# Substitutions in a nanobody against a Heyndrickxia SLAP domain-containing protein

Target, a SLAP domain-containing protein from Heyndrickxia (possibly one domain of it): MQNLQFERAWDKTISEKDRERINNVFLKTNSSTNRGIQFTPLWQAVNHKSELLVTTLIQNFSEQTLIFNNRKLLYFKNNKLIAEHIFSIPNLLVERNTSIPWTFIFPVNSVLQQADLLNGYIEMDEKNN

Starting nanobody: QVQLVESGGGLVQAGGSLRLSCAASRRTQPIAYMAWFRQAPGKEREFVAKIRWYGGKTTYGDSVKGRFTISRDNAEYLVYLQMDSLKPEDTAVYYCAARLAGRFSFNLYDFDYWGQGTQVTVSS

Structure prediction before any mutation:
Amino acid sequence: MQNLQFERAWDKTISEKDRERINNVFLKTNSSTNRGIQFTPLWQAVNHKSELLVTTLIQNFSEQTLIFNNRKLLYFKNNKLIAEHIFSIPNLLVERNTSIPWTFIFPVNSVLQQADLLNGYIEMDEKNN
Amino acid sequence: QVQLVESGGGLVQAGGSLRLSCAASRRTQPIAYMAWFRQAPGKEREFVAKIRWYGGKTTYGDSVKGRFTISRDNAEYLVYLQMDSLKPEDTAVYYCAARLAGRFSFNLYDFDYWGQGTQVTVSS
């Protein structure tokens, strides 16, 4: 059974509209056949510093806790790389069977092309063996 | 949903070559990786090769490195496995696999969709 959780600062500041939107995405995407980690898109924006803000629902269908320690994330649109950046987020722990929304901020210098930002997706880079 | 269809299997003499193809016939979601696995009778399924769709980065199993080459067609979700210097030990059913974009797995050899397989037989 999946649990939808909000980080404390998120929980205090999120609008009721956005909370409902996230809850609807969570209910729609919560399937017993899912495996691993799913980065389900929510929305994207560009802030006043020209940083790319990618808001995603991080869904952990695995038995392991997901952490972000020196992890490269990539943002794709239409099979094209838009941005990549290495993230370390020590206060973000995604426990087993937990979904949590999060905004990944890609600095302006990590954005490889300025394209229509809608309907993109995040991938976590794999470690080479 | 993704449906994978392998082709190009057959009988070949040791030292020969064979090329397998795999096509994704349904493309409603982006694919992040495509891969080849194989399974000989009575053995565990073995990783052969995978290719990351973006950038084309390849990874090979130790038993095939230097002999097999995975490649792709950029215009279609179509992947190839060129098998050279074939040995009788390469005899197996070869399976195509795909992992959808926007997913991560702690098991790097965990894939979402699998083909039905194509037989490769290498005779002495």

Residues are numbered sequentially along each chain, not by an antibody scheme. All structures and binding outcomes here were computed, and none was measured.

The site combined an exposed strand edge at target I37 to F39, hydrophobic side chains such as target F76, L81 and M124, and an acidic stretch at target E123, D125 and E126. In the starting model, the nanobody's CDR3 paired with the strand through the backbones of G102 and F104, while its K50 and R99 formed salt bridges with target E126.

Each mutant was compared with the parent sequence, meaning the best design up to that point. Residues belong to the nanobody unless marked as the target's.

1. With Y54->N + G102->K + R103->Y + F104->N, computed binding went down sharply. No reliable pose emerged. In the parent, Y54 of CDR2 had rested on target F76 and L81, R103 had hydrogen-bonded to the backbone of target R35, and G102 and F104 had paired with the strand. Disturbing so many anchors probably undid the interface, but no single substitution could be blamed.

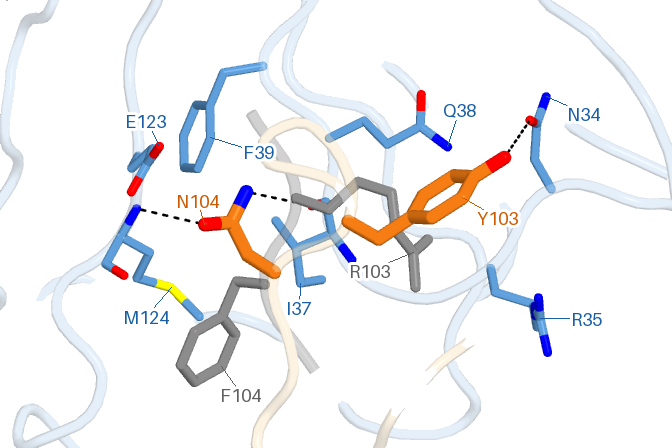
F104->N and R103->Y near target R35, I37, Q38 and M124, with old side chains gray, new ones orange and target residues blue. Throughout, dashed lines are the polar contacts of just the one model drawn; the text follows the consensus of the predictions, so the two can differ.

2. A32->S + R99->S gave much lower predicted affinity, and the complex could not be modelled with confidence. A32 in CDR1 had only grazed target E123, whereas R99 in CDR3 had formed a salt bridge with target E126. Serine is short and uncharged, so losing that bridge was the likelier cause.

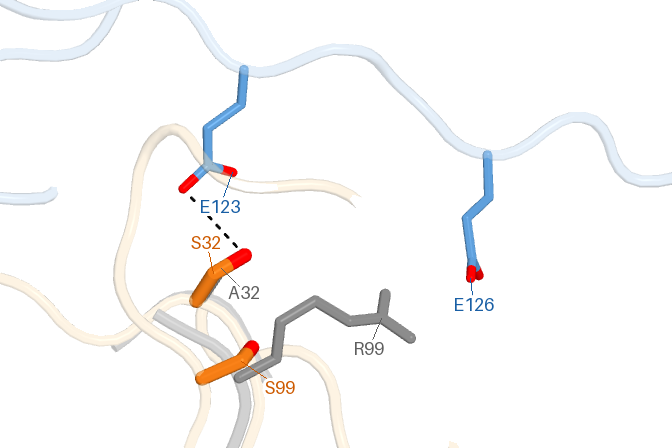
A32->S and R99->S with target E123 and E126.

3. For K57->R + L108->G, computed binding went up. In CDR2, K57 had lacked a steady partner, but arginine formed a salt bridge with target D125. In CDR3, L108 had lain against target E126, which glycine only brushed. Adding a charge pair and removing a greasy group from beside a carboxylate could each have helped, even though R103 and D110 lost their bonds to target R35. This mutant became the parent sequence.

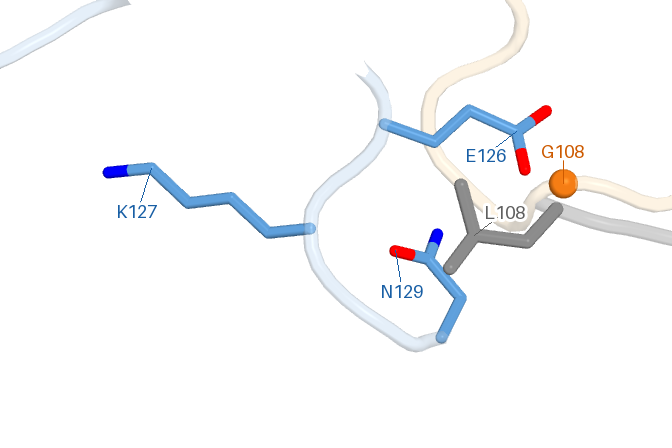
L108->G beside target E126, K127 and N129.

4. R57->K + F104->Y left predicted affinity about the same. K57 traded the salt bridge for a hydrogen bond to the backbone of target N129. Y104 kept the strand pairing and the packing on target I37 and M124, and its hydroxyl could now bond to target R71. Either both substitutions were near neutral or they offset each other. The parent was retained.

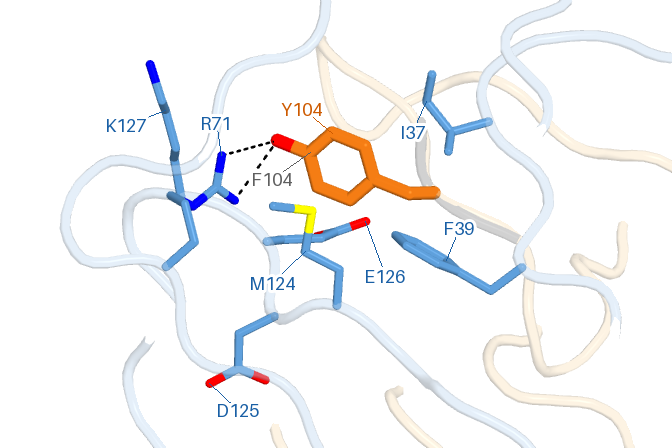
F104->Y among target I37, R71 and M124.

5. After R99->K + F104->S, computed binding fell steeply. K99 still bridged to target E126, and S104 still paired with target I37 and gained a hydrogen bond to the backbone of target M124. However, K50 lost its salt bridge, G102 its pairing with target F39, and R103 a bond to target Q38. Serine fills far less space than a ring, which may have let the loop shift.

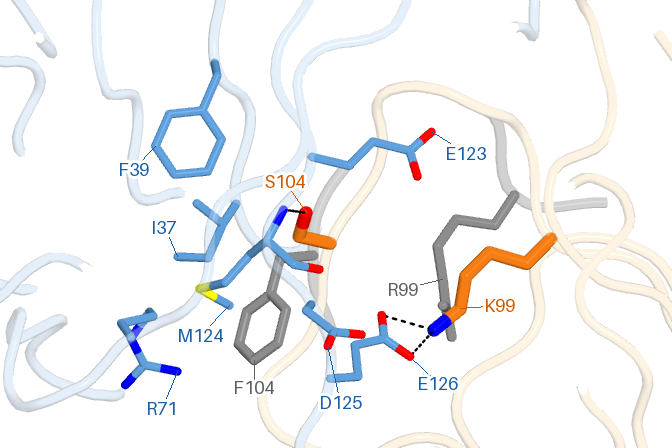
F104->S and R99->K near target I37, M124 and E126.

6. R57->K + A101->G + F104->Y + F106->W had higher predicted affinity. In CDR3, W106 kept phenylalanine's contacts with target I37, S62, Q64 and L66, reached target T65, and hydrogen-bonded to target S62. Y104 again bonded to target R71, while K57 gave up its salt bridge and G101 largely withdrew from target Y121. Since mutant 4 had been neutral, the gain probably involved W106, G101 or both, with the larger indole and its hydrogen-bond donor offering the clearer explanation. All four substitutions passed into the new parent sequence.

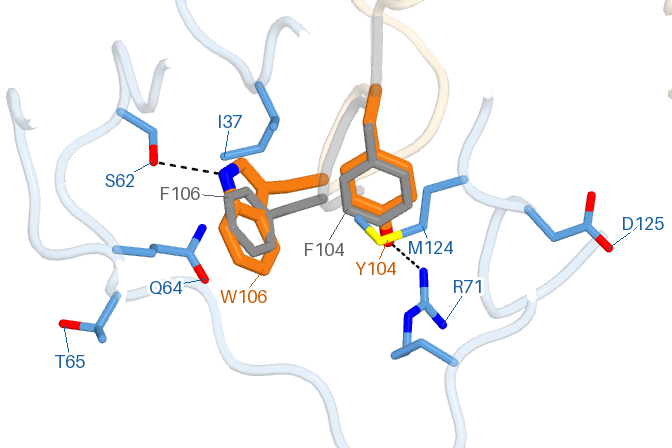
F104->Y and F106->W with target I37, S62, Q64, T65, R71 and M124.

7. Y33->F + G101->S brought a large drop in computed binding. F33 in CDR1 lay against target E126 as tyrosine had, and S101 added packing on target Y121 and a hydrogen bond to target E123. These contacts did not explain the drop. The tyrosine hydroxyl or glycine's backbone freedom may have mattered.

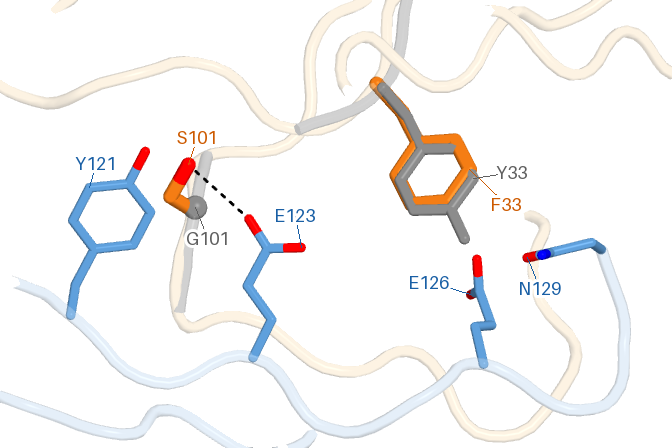
Y33->F and G101->S near target Y121, E123 and E126.

8. Predicted affinity for Y54->L + R103->H was lower. L54 still touched target F76 but met target N79 instead of target L81. R103 had hydrogen-bonded to target N34 and Q38, whereas the shorter histidine merely rested on the latter. Reduced hydrophobic coverage and lost hydrogen bonds were both plausible costs.

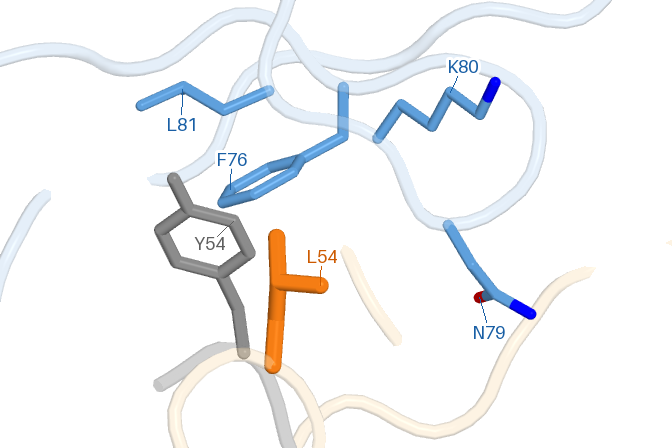
Y54->L beside target F76, N79 and L81.

9. With W53->L + N107->S, computed binding was essentially unchanged. Neither position, in CDR2 and CDR3 respectively, contacted the target steadily before or after, which probably explained the tolerance. W106 lost its contact with target T65 at no evident cost. The parent stayed in place.

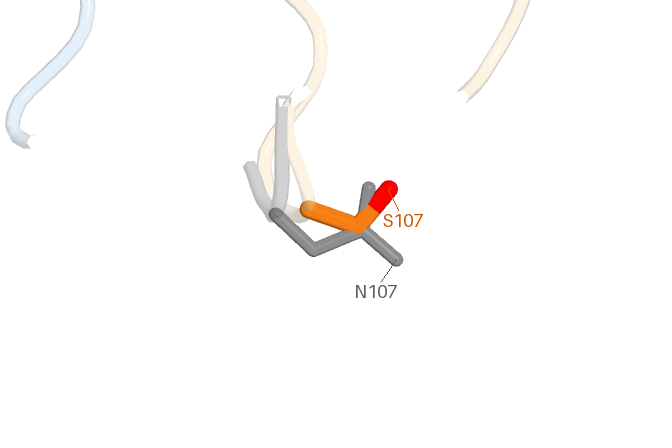
N107->S, with no target residue close enough to be drawn.

10. T59->H + G101->E + R103->Q + W106->S sent computed binding far down, leaving no dependable pose. T59 in CDR2 had had no steady partner, but the other substitutions removed the broad W106 ring, shortened residue 103 and put a negative charge near the acidic stretch. Any of these could have contributed.

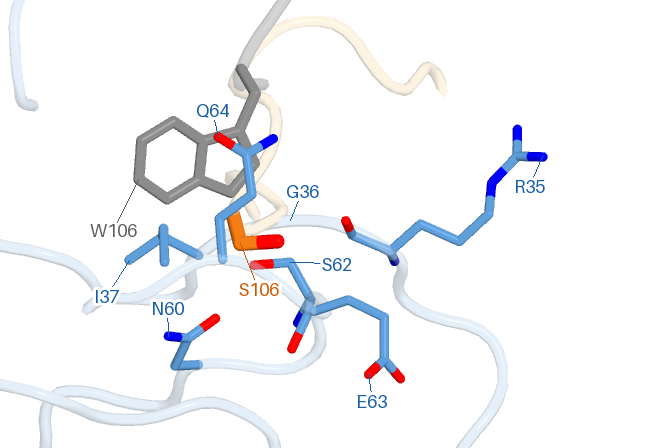
W106->S laid onto the parent's pose, near target I37, S62 and Q64.

11. Y54->V + G108->K lowered predicted affinity. Like leucine, V54 kept target F76 but lost target L81, again suggesting that tyrosine covered this patch better. K108 only skimmed target E126 and formed no salt bridge. Elsewhere, R52 lost its bridge to target D125 and W106 its bond to target S62, while F111 and D112 gained bonds to target R35.

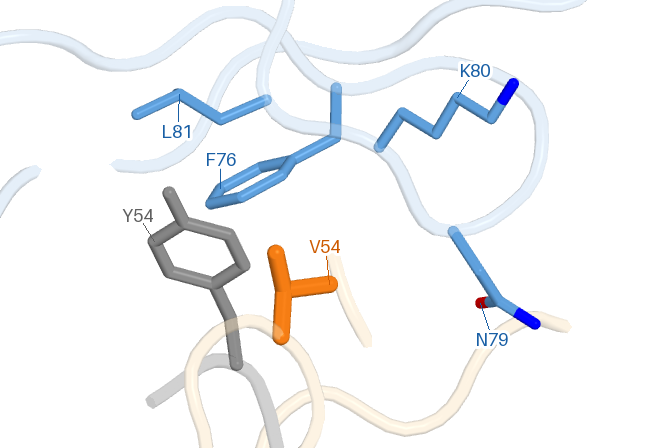
Y54->V with target F76, N79, K80 and L81.

12. For Y104->S + G108->S, predicted affinity was much lower. S104 preserved the backbone pairing but lost the packing on target I37 and the bond to target R71. S108 made only glancing contacts, W106 lost some packing, and R103 moved close to the like-charged target R35. As in mutant 5, backbone pairing seemed insufficient without a ring at 104.

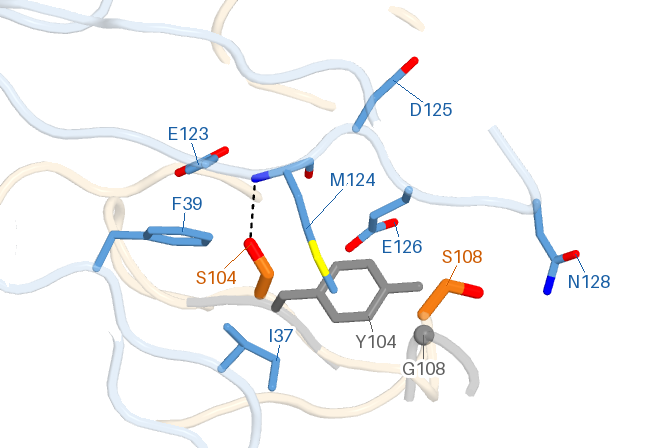
Y104->S and G108->S near target I37, M124, E126 and N128.

13. Computed binding went down heavily with A32->D + Y54->R + K57->R + G108->T, and no credible pose was found. Positions 32, 57 and 108 had touched the target only lightly. Aspartate near target E123 may have been repelled, and arginine at 54 probably suited the hydrophobic patch poorly, though the effects could not be separated.

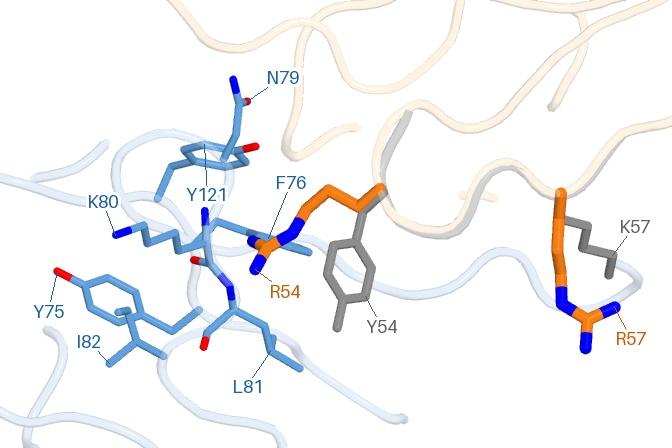
Y54->R and K57->R laid onto the parent's pose, with target F76, N79, L81 and Y121.

14. K57->R + G102->L produced far lower predicted affinity and no trustworthy pose. Arginine at 57 had been accommodated in mutant 3, which pointed to G102->L. Glycine's backbone had paired with target F39, and such a close approach probably left no room for leucine, or for the lysine in mutant 1.

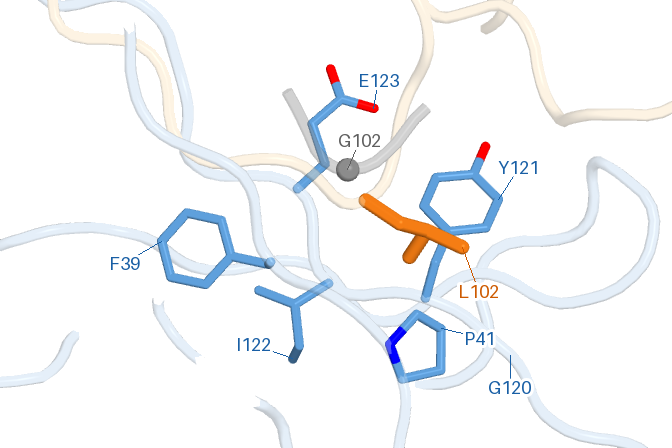
G102->L laid onto the parent's pose, near target F39, Y121 and I122.

15. With K50->Q + R52->Y, computed binding dropped greatly, and the pose became uncertain. In the parent's CDR2, K50 had formed a salt bridge with target E126, and R52 had bridged to target E123 and D125. Neutral replacements could not supply these charge pairs, which likely accounted for the loss.

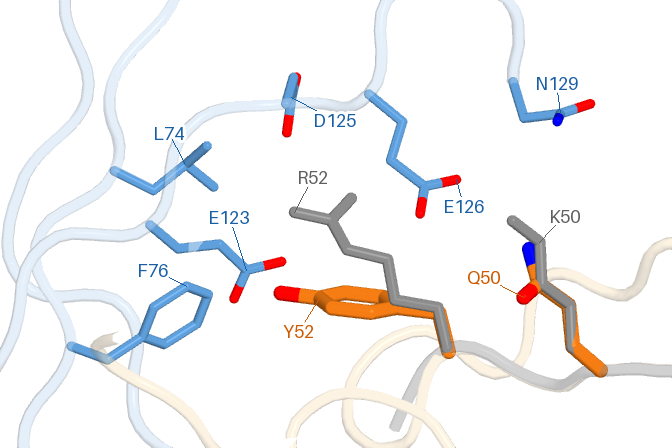
R52->Y and K50->Q laid onto the parent's pose, facing target E123, D125 and E126.

The best design overall was mutant 6, with a confidently modelled interface and higher predicted affinity than the start. It carried A101->G + F104->Y + F106->W + L108->G, position 57 having returned to lysine.

Final sequence: QVQLVESGGGLVQAGGSLRLSCAASRRTQPIAYMAWFRQAPGKEREFVAKIRWYGGKTTYGDSVKGRFTISRDNAEYLVYLQMDSLKPEDTAVYYCAARLGGRYSWNGYDFDYWGQGTQVTVSS

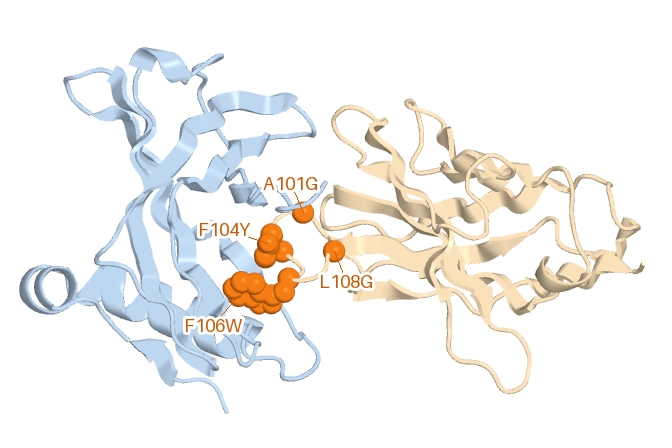
The final complex, with the target pale blue, the nanobody pale orange and side chains that differ from the start as orange spheres.

Although most substitutions were tested only in combination, the predictions favored a CDR3 that paired with the target strand, using glycine at 102 and an aromatic ring at 104 against target I37 and M124. They also favored tryptophan at 106 along target S62 to L66, arginine at 103 for target N34 and Q38, and tyrosine at 54 over target F76 and L81. The acidic stretch was best met by positive K50, R52 and R99, with Y33 alongside and glycines at 101 and 108. Positions 53, 57 and 107 appeared more forgiving. The changes to avoid, by these predictions, were bulk at 102, small or charged replacements for the contacting rings, loss of those positive charges, and acidic residues near target E123.